# Reshaping a minibinder against VP4, two substitutions at a time

A lysine stood out on one loop of the target, the DNA binding protein VP4 from Gokushovirinae environmental samples. Its positive charge lay at one end of a largely hydrophobic site, which continued along a strand and onto a helix. The structures and binding effects described here were model predictions, and experiments might disagree.

Target sequence: MKLQILATMDSAAGAYMRPFFVPSIGVGIRSFADEVNRPSAENVLYQHPEHFSLFHLGSWNDEDGRFDLLKVPVILSQAVSLRMEVPNATVAPQGRQQGPEL

Starting 76-residue minibinder: GLSDRDYRRIAYNFFVRLQSSLKRRKAAGASRAELRAFIDDFRDRYRAAMERRYGASAELDELIELVYEAQRELYQ

A model of the two together, with the target as the first chain:
């Protein structure tokens, strides 16, 4: 089986994050999109999507252990293009202690 | 053959131009099938333009197919 090798490029750091293996490009792009749209203060892809893009590095064959690397990394997606807008926010996040002060 | 810079530019420009056009078409209410057909047509036109600029080659064909298939999977 050939696994695809992907990595996220952090343009603010000027470096690729640790590469990872996926069974297909589509799986990788969907996982990236899901992370980009996961709200969390510690999720840098959600907080700063302008810094992150997903790249394809090549493939790896588990039958012979051989890499087949691309000539250069090739862009697959940008986090800013995957960010979903929320057209109807029902409630803005409120602190748990934001009850009426009486 | 393609320099590393041209290889990166061809892939990047494919992605950026396709995303710009898809955004406009989604905003105009294009269906999933219409978007898929547009991606197929865009790949063919983009390949022809790149062949005119850089010359036809297996390396160019493989790159265009790689970037096309990555985007096509999102609209299956």
């Amino acid at each position: 089986m050939k696994l695809q090798i992907l990595a996220t490029m952090d343009s603010a750091a000027g470096a690729y994050m640790r590469p990872f293996f996926v069974p297909s490009i589509g799986v990788g792009i969907r996982s990236f999109a899901d992370e980009v749209n996961r709200p969390s203060a510690e999720n840098v892809l959600y907080q700063h999507p302008e810094h992150f893009s997903l790249f394809h590095l090549g493939s790896w064959n588990d039958e012979d252990g051989r890499f087949d690397l691309l000539k250069v990394p090739v862009i697959l997606s940008q986090a800013v293009s995957l960010r979903m807008e929320v057209p109807n926010a029902t409630v803005a996040p409120q602190g748990r202690q934001q009850g009426p002060e009486l | 053959g393609l320099s590393d810079r041209d290889y990166r530019r061809i892939a990047y420009n494919f992605f950026v131009r396709l995303q710009s056009s898809l955004k406009r078409r989604k905003a105009a209410g294009a269906s999933r099938a219409e978007l898929r057909a547009f991606i197929d047509d865009f790949r063919d036109r983009y390949r022809a333009a790149m062949e005119r600029r850089y010359g036809a080659s297996a390396e160019l064909d493989e790159l265009i197919e790689l970037v096309y298939e990555a985007q096509r999977e999102l609209y299956q």

The binder met this site with its first and third helices. Each variant was built on the best design so far, the incumbent, and compared with it.

## Glu59Tyr + Ala70Met

On the binder's third helix, Glu59 formed a salt bridge with that lysine, target Lys71, while Ala70 grazed target Ile25, Ile29 and Leu76. With both replaced, predicted binding was severely compromised. No reliable pose emerged, so lost charge and added bulk could not be told apart.

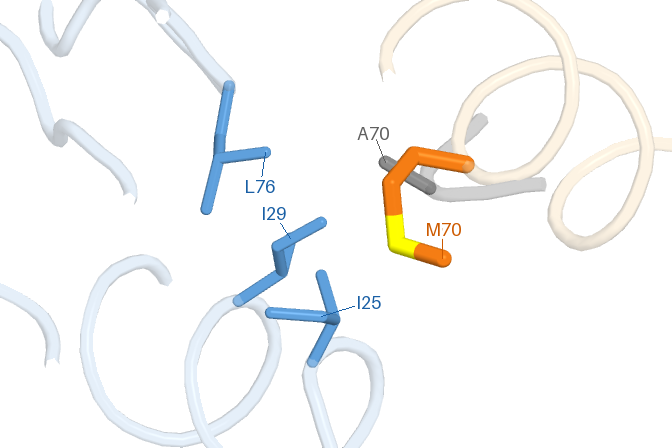
Ala70Met beside target Ile25, Ile29 and Leu76, with the old side chain gray, the new one orange and target residues blue. In every panel, a dashed line is a polar contact in that particular model; the text counts only contacts that most of the models share.

## Phe15Ser + Leu63Tyr

Phe15, on the first helix, lay along the target strand from Ile75 to Gln78, and binder Leu63 brushed target Val74. The variant showed greatly reduced predicted binding and no dependable placement. Serine may have left a gap, or tyrosine may have crowded the interface.

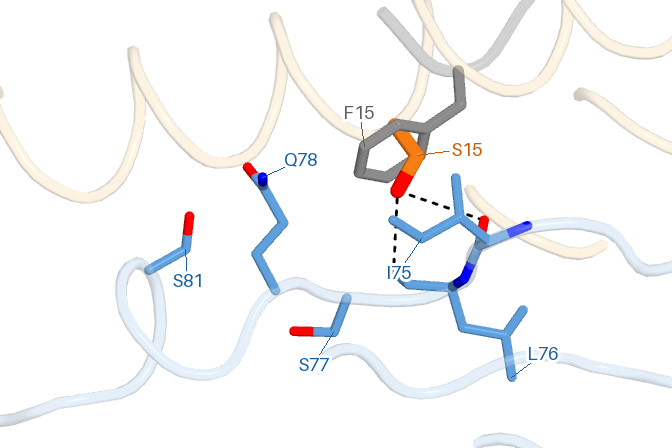
Phe15Ser with target Ile75 through Gln78 and Ser81.

## Tyr7Ile + Glu59Phe

Tyr7, also on the first helix, rested on target Lys71, Val72 and Val74, and Glu59 paired with the same lysine. Of incumbent and variant, the incumbent was by far the better predicted binder. The variant's pose was uncertain, perhaps because two contacts with that loop changed at once.

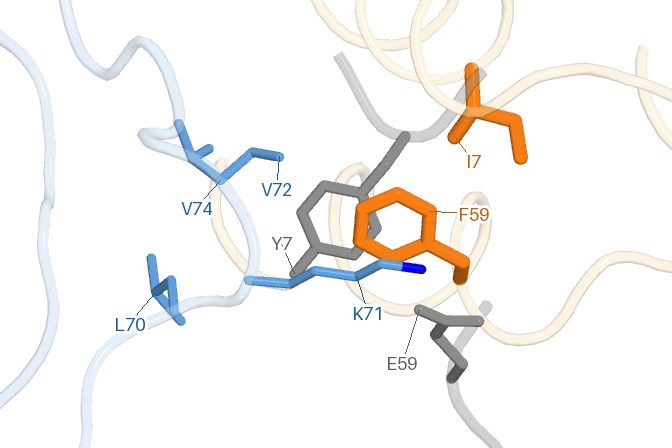
Tyr7Ile + Glu59Phe beside target Leu70, Lys71, Val72 and Val74.

## Glu59Gly + Leu74Gln

Here the substitutions fell on the Glu59 salt bridge and on binder Leu74, which leaned on target Ile29. Introducing them brought no real shift in predicted binding, and the incumbent stayed. Gly59 made no lasting contact, Gln74 only skimmed Ile29, and the pose moved, bringing binder Val67 onto target Val74. The salt bridge looked dispensable.

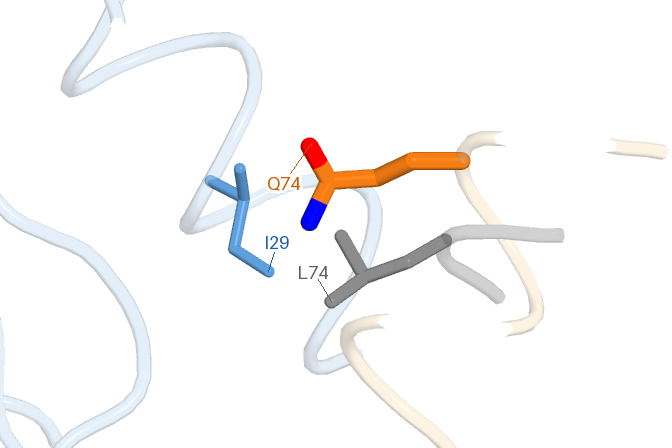
Leu74Gln next to target Ile29.

## Phe15His + Arg52Lys

Phe15 covered the target strand, whereas Arg52, on the binder's second helix, had no steady partner. This pair weakened predicted binding. His15 hydrogen-bonded to target Gln78 but lost target Leu76, and Lys52 remained uninvolved. A smaller, more polar ring probably covered the strand less well.

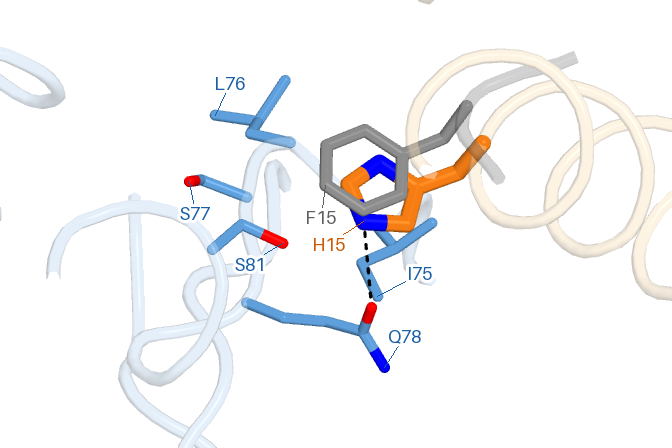
Phe15His with target Ile75 through Gln78 and Ser81.

## Leu2Phe + Phe15Asn

Leu2, in the binder's opening loop, hydrogen-bonded through backbone to target Lys71, while Phe15 supplied broad packing. The variant showed reduced predicted binding. Phe2 kept its bond, but Asn15 offered only a hydrogen bond to the backbone of target Leu76, likely a poor exchange for an aromatic face.

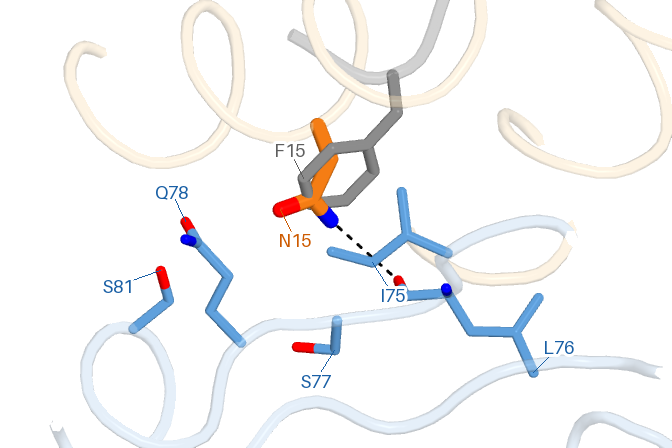
Phe15Asn with target Ile75 through Gln78 and Ser81.

## Asp4Gln + Ala70Met

Asp4, early in the first helix, formed another salt bridge to target Lys71 and touched target Val72. Ala70 hardly reached the target. The incumbent was the better predicted binder of the two. Gln4 kept its packing without the salt bridge, and Met70 settled on target Ile25 and Leu76. Methionine could apparently fit, though either its bulk or the lost charge could have been costly.

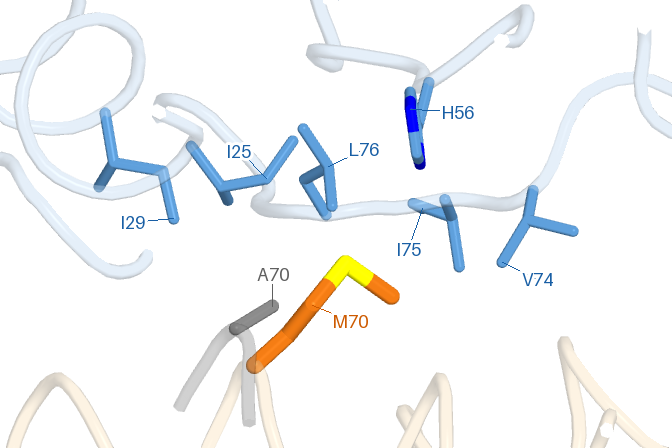
Ala70Met among target Ile25, Ile29, His56 and Leu76.

## Arg8Asn + Ala11Phe

On the first helix, Arg8 lay against target Val72 and Ala11 against target Val74. The substitutions brought a steep decline in predicted binding, with no trustworthy pose. Where even alanine reached the target, phenylalanine plausibly lacked room, although Asn8 may have contributed.

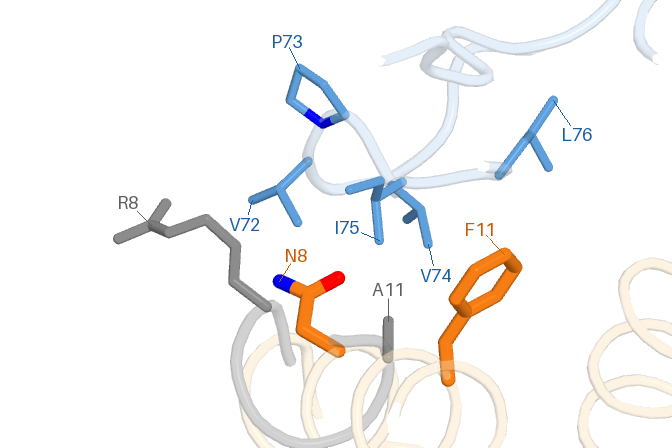
Arg8Asn + Ala11Phe along target Val72 through Leu76.

## Tyr7Arg + Tyr12Val

Binder Tyr7 spanned target Lys71, Val72 and Val74, and binder Tyr12 covered target Ile75. With both exchanged, binding was predicted to suffer. Arg7 missed Val74, and Val12 scarcely reached Ile75. Thinner packing, or a positive charge beside the lysine, could have explained the loss.

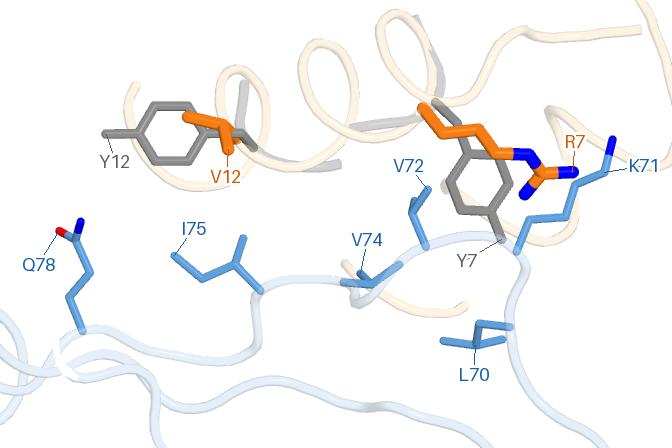
Tyr7Arg + Tyr12Val near target Lys71, Val72, Val74 and Ile75.

## Phe15Tyr + Leu66Ile

Phe15 lay along the target strand, and Leu66, on the third helix, touched target Leu70 and Val74. The variant showed improved predicted binding and became the incumbent.

Tyr15 kept the ring's packing and added hydrogen bonds to target Ser81 and the backbone of target Gln78. Ile66 met target Ile25, His56 and Leu70, while binder Glu73 traded its bond to the backbone of target Gly26 for a salt bridge with target Arg30. Adding polar contacts without surrendering the large ring was an appealing explanation, but neither substitution was tested alone.

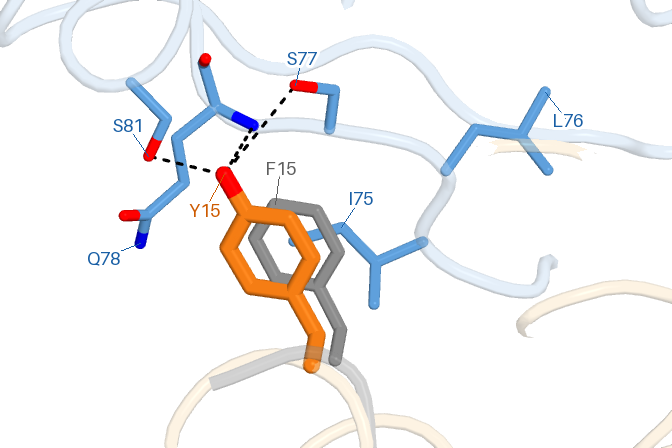
Phe15Tyr with target Ile75 through Gln78 and Ser81.

## Leu2His + Glu59Phe

Both binder residues engaged target Lys71, Leu2 by a backbone hydrogen bond and Glu59 by charge. Neither design was clearly the better predicted binder, so the incumbent stayed. His2 lost contact, while Phe59 lay against the lysine, whose long carbon chain can support a ring. This tolerance cast suspicion on Ile7 in the earlier Tyr7Ile + Glu59Phe variant, albeit in a different background.

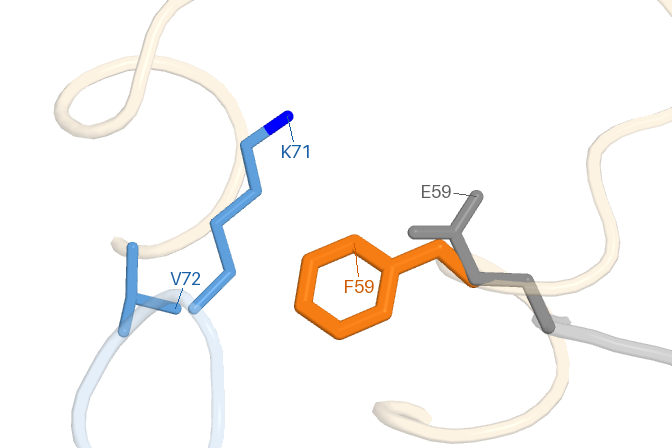
Glu59Phe beside target Lys71 and Val72.

## Arg8His + Glu69Gln

Arg8 rested on target Val72, and Glu69, on the third helix, grazed target Ile25. Introducing the pair lowered predicted binding. His8 only brushed target Val72 and Pro73, Gln69 had no steady contact, and binder Ile66 left target Leu70. These small changes did not point to a clear cause.

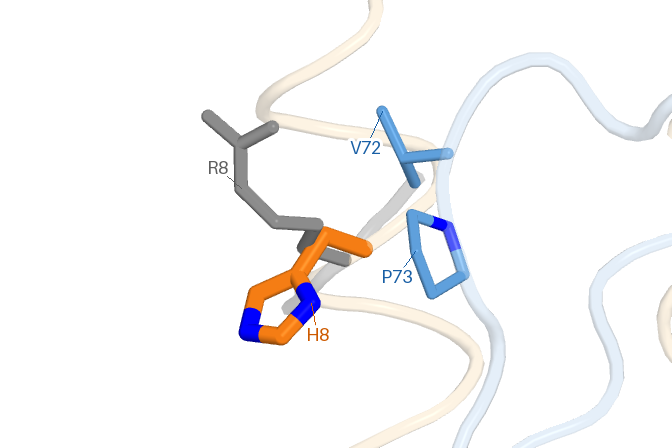
Arg8His beside target Val72 and Pro73.

## Gln19Tyr + Ala70Trp

Gln19, on the first helix, just reached target Ser81, and Ala70 now sat against target Leu76. With two aromatics installed, predicted binding was badly compromised and no convincing pose remained. Tryptophan may have been too large for alanine's space, though Tyr19 could not be cleared.

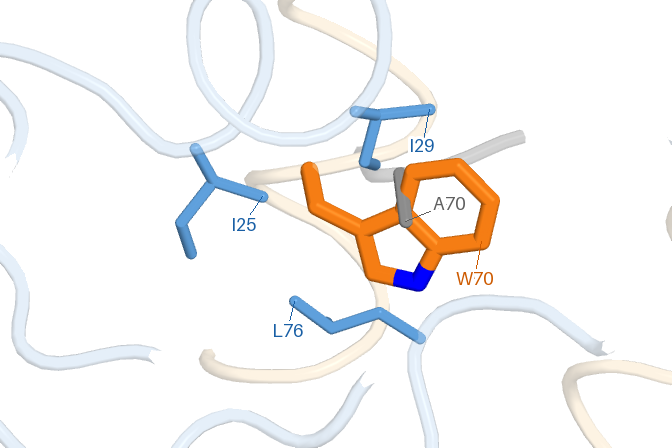
Ala70Trp beside target Ile25, Ile29 and Leu76.

## Tyr15Gln + Gln19Arg

Tyr15 both covered and hydrogen-bonded to the target strand, while Gln19 grazed target Ser81. The variant showed weaker predicted binding. Gln15 touched target Ile75 and bonded to the backbone there and at target Pro73. Arg19 also touched Ile75 and bonded to the backbone of target Leu76. The helix seemed to have slid along the strand, and once again hydrogen bonds apparently failed to replace the ring.

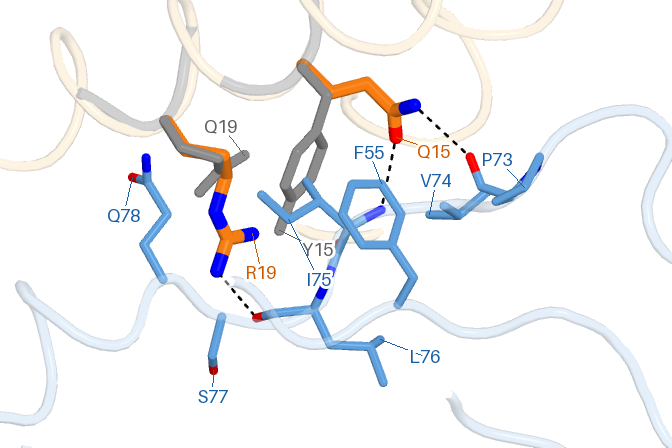
Tyr15Gln + Gln19Arg along target Pro73 through Gln78, with the old binder laid onto the new pose.

## Tyr7Val + Val67Leu

Tyr7 lay over target Lys71, Val72 and Val74, and binder Val67 skimmed target Val74 and Ile75. The incumbent was much the better predicted binder, and the variant could not be placed reliably. Valine, like isoleucine, branches next to the backbone and suits helices less well, but crowding by Leu67 was also possible.

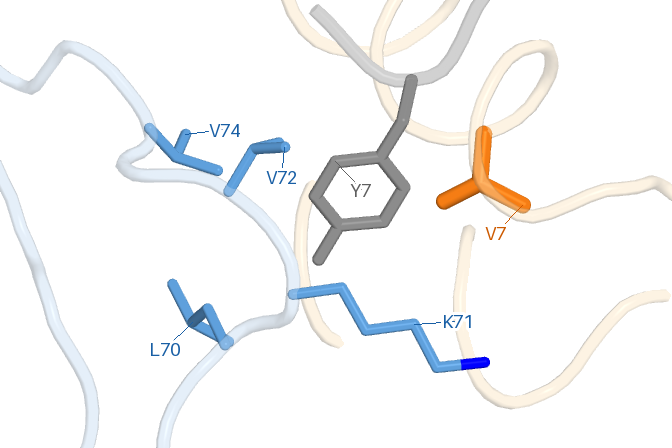
Tyr7Val beside target Leu70, Lys71, Val72 and Val74.

## Tyr7Leu + Gln19Asn

Tyr7 again offered its contacts with target Lys71, Val72 and Val74, and Gln19 its light touch on target Ser81. Introducing these substitutions brought a large improvement in predicted binding, and the variant became the incumbent.

Leu7 packed on Lys71 and Val72, while Asn19 only brushed target Gln78 and Ser81. Binder Tyr12 gained a hydrogen bond to Gln78, binder Glu62 met target Leu70, and Glu59 went from salt bridge to simple packing on the lysine. Leucine, uncharged and helix-friendly, may have let the binder seat better, but the contacts did not explain the size of the gain or separate the two substitutions.

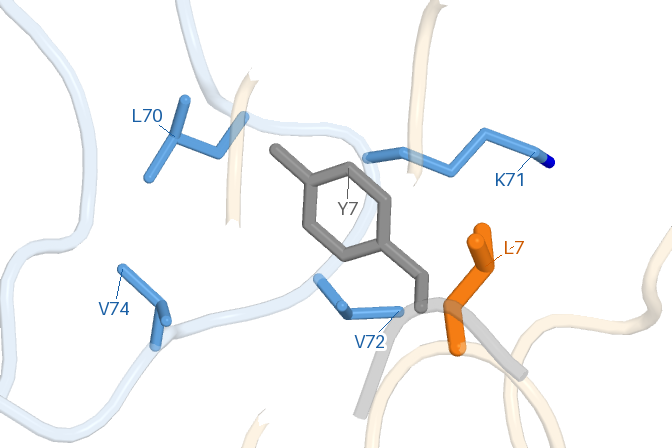
Tyr7Leu beside target Leu70, Lys71, Val72 and Val74.

## Asp4Glu + Arg8His

Asp4 held its salt bridge with target Lys71, and both it and Arg8 touched target Val72. With both replaced, predicted binding was essentially untouched, and the incumbent remained. Glu4 kept the packing but not the salt bridge, and His8 met target Phe55 and Val72. Packing seemed sufficient here, so histidine at position 8 was not inherently harmful.

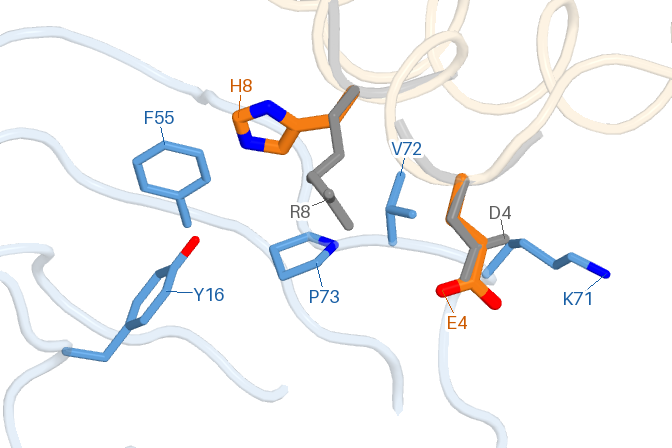
Asp4Glu + Arg8His near target Phe55, Lys71 and Val72.

## Glu62His + Glu73Val

On the third helix, Glu62 leaned on target Leu70 and Glu73 paired with target Arg30. The variant showed about the same predicted binding and was not carried forward. His62 only grazed Leu70 and Val73 only grazed target Gly26, suggesting that neither original contact contributed much.

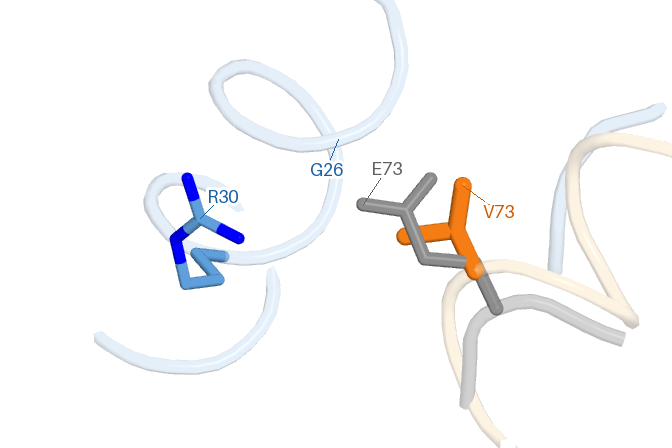
Glu73Val beside target Gly26 and Arg30.

## What this target wanted

The best design carried Tyr7Leu + Phe15Tyr + Gln19Asn + Leu66Ile. It was predicted to bind far better than the start, with a confidently modelled interface.

Final sequence: GLSDRDLRRIAYNFYVRLNSSLKRRKAAGASRAELRAFIDDFRDRYRAAMERRYGASAELDELIEIVYEAQRELYQ

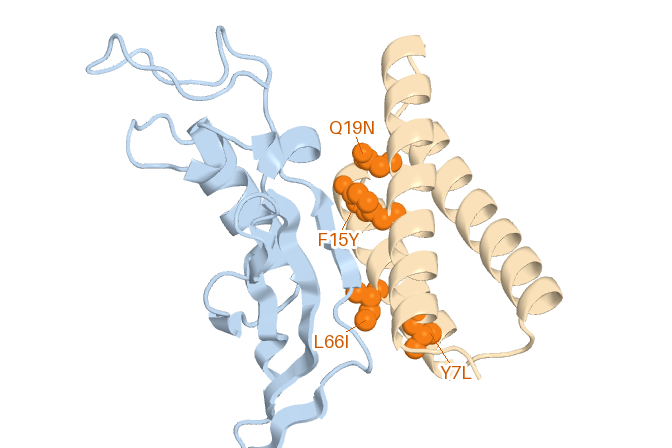
The final complex, with the target pale blue, the binder pale orange and side chains that differ from the start as orange spheres.

The predictions favored covering the target's stretch from Leu70 to Gln78. The best-supported preference was a large aromatic at binder position 15, ideally tyrosine, which also reached target Ser81. Leu7, arriving with Asn19, suited target Lys71 and Val72, and Tyr12 covered target Ile75 while bonding to Gln78. From the third helix, hydrophobic Leu63 and Ile66 packed around target Leu70 and Val74, and binder Gln71 bonded to the backbone of target Leu76.

The salt bridges from binder positions 4, 59 and 73 could each be lost with little predicted cost. Because substitutions came in pairs, the warnings were tentative: the predictions favored avoiding smaller polar residues at binder position 15, valine, isoleucine or arginine at 7, and bulky replacements for the alanines at 11 and 70.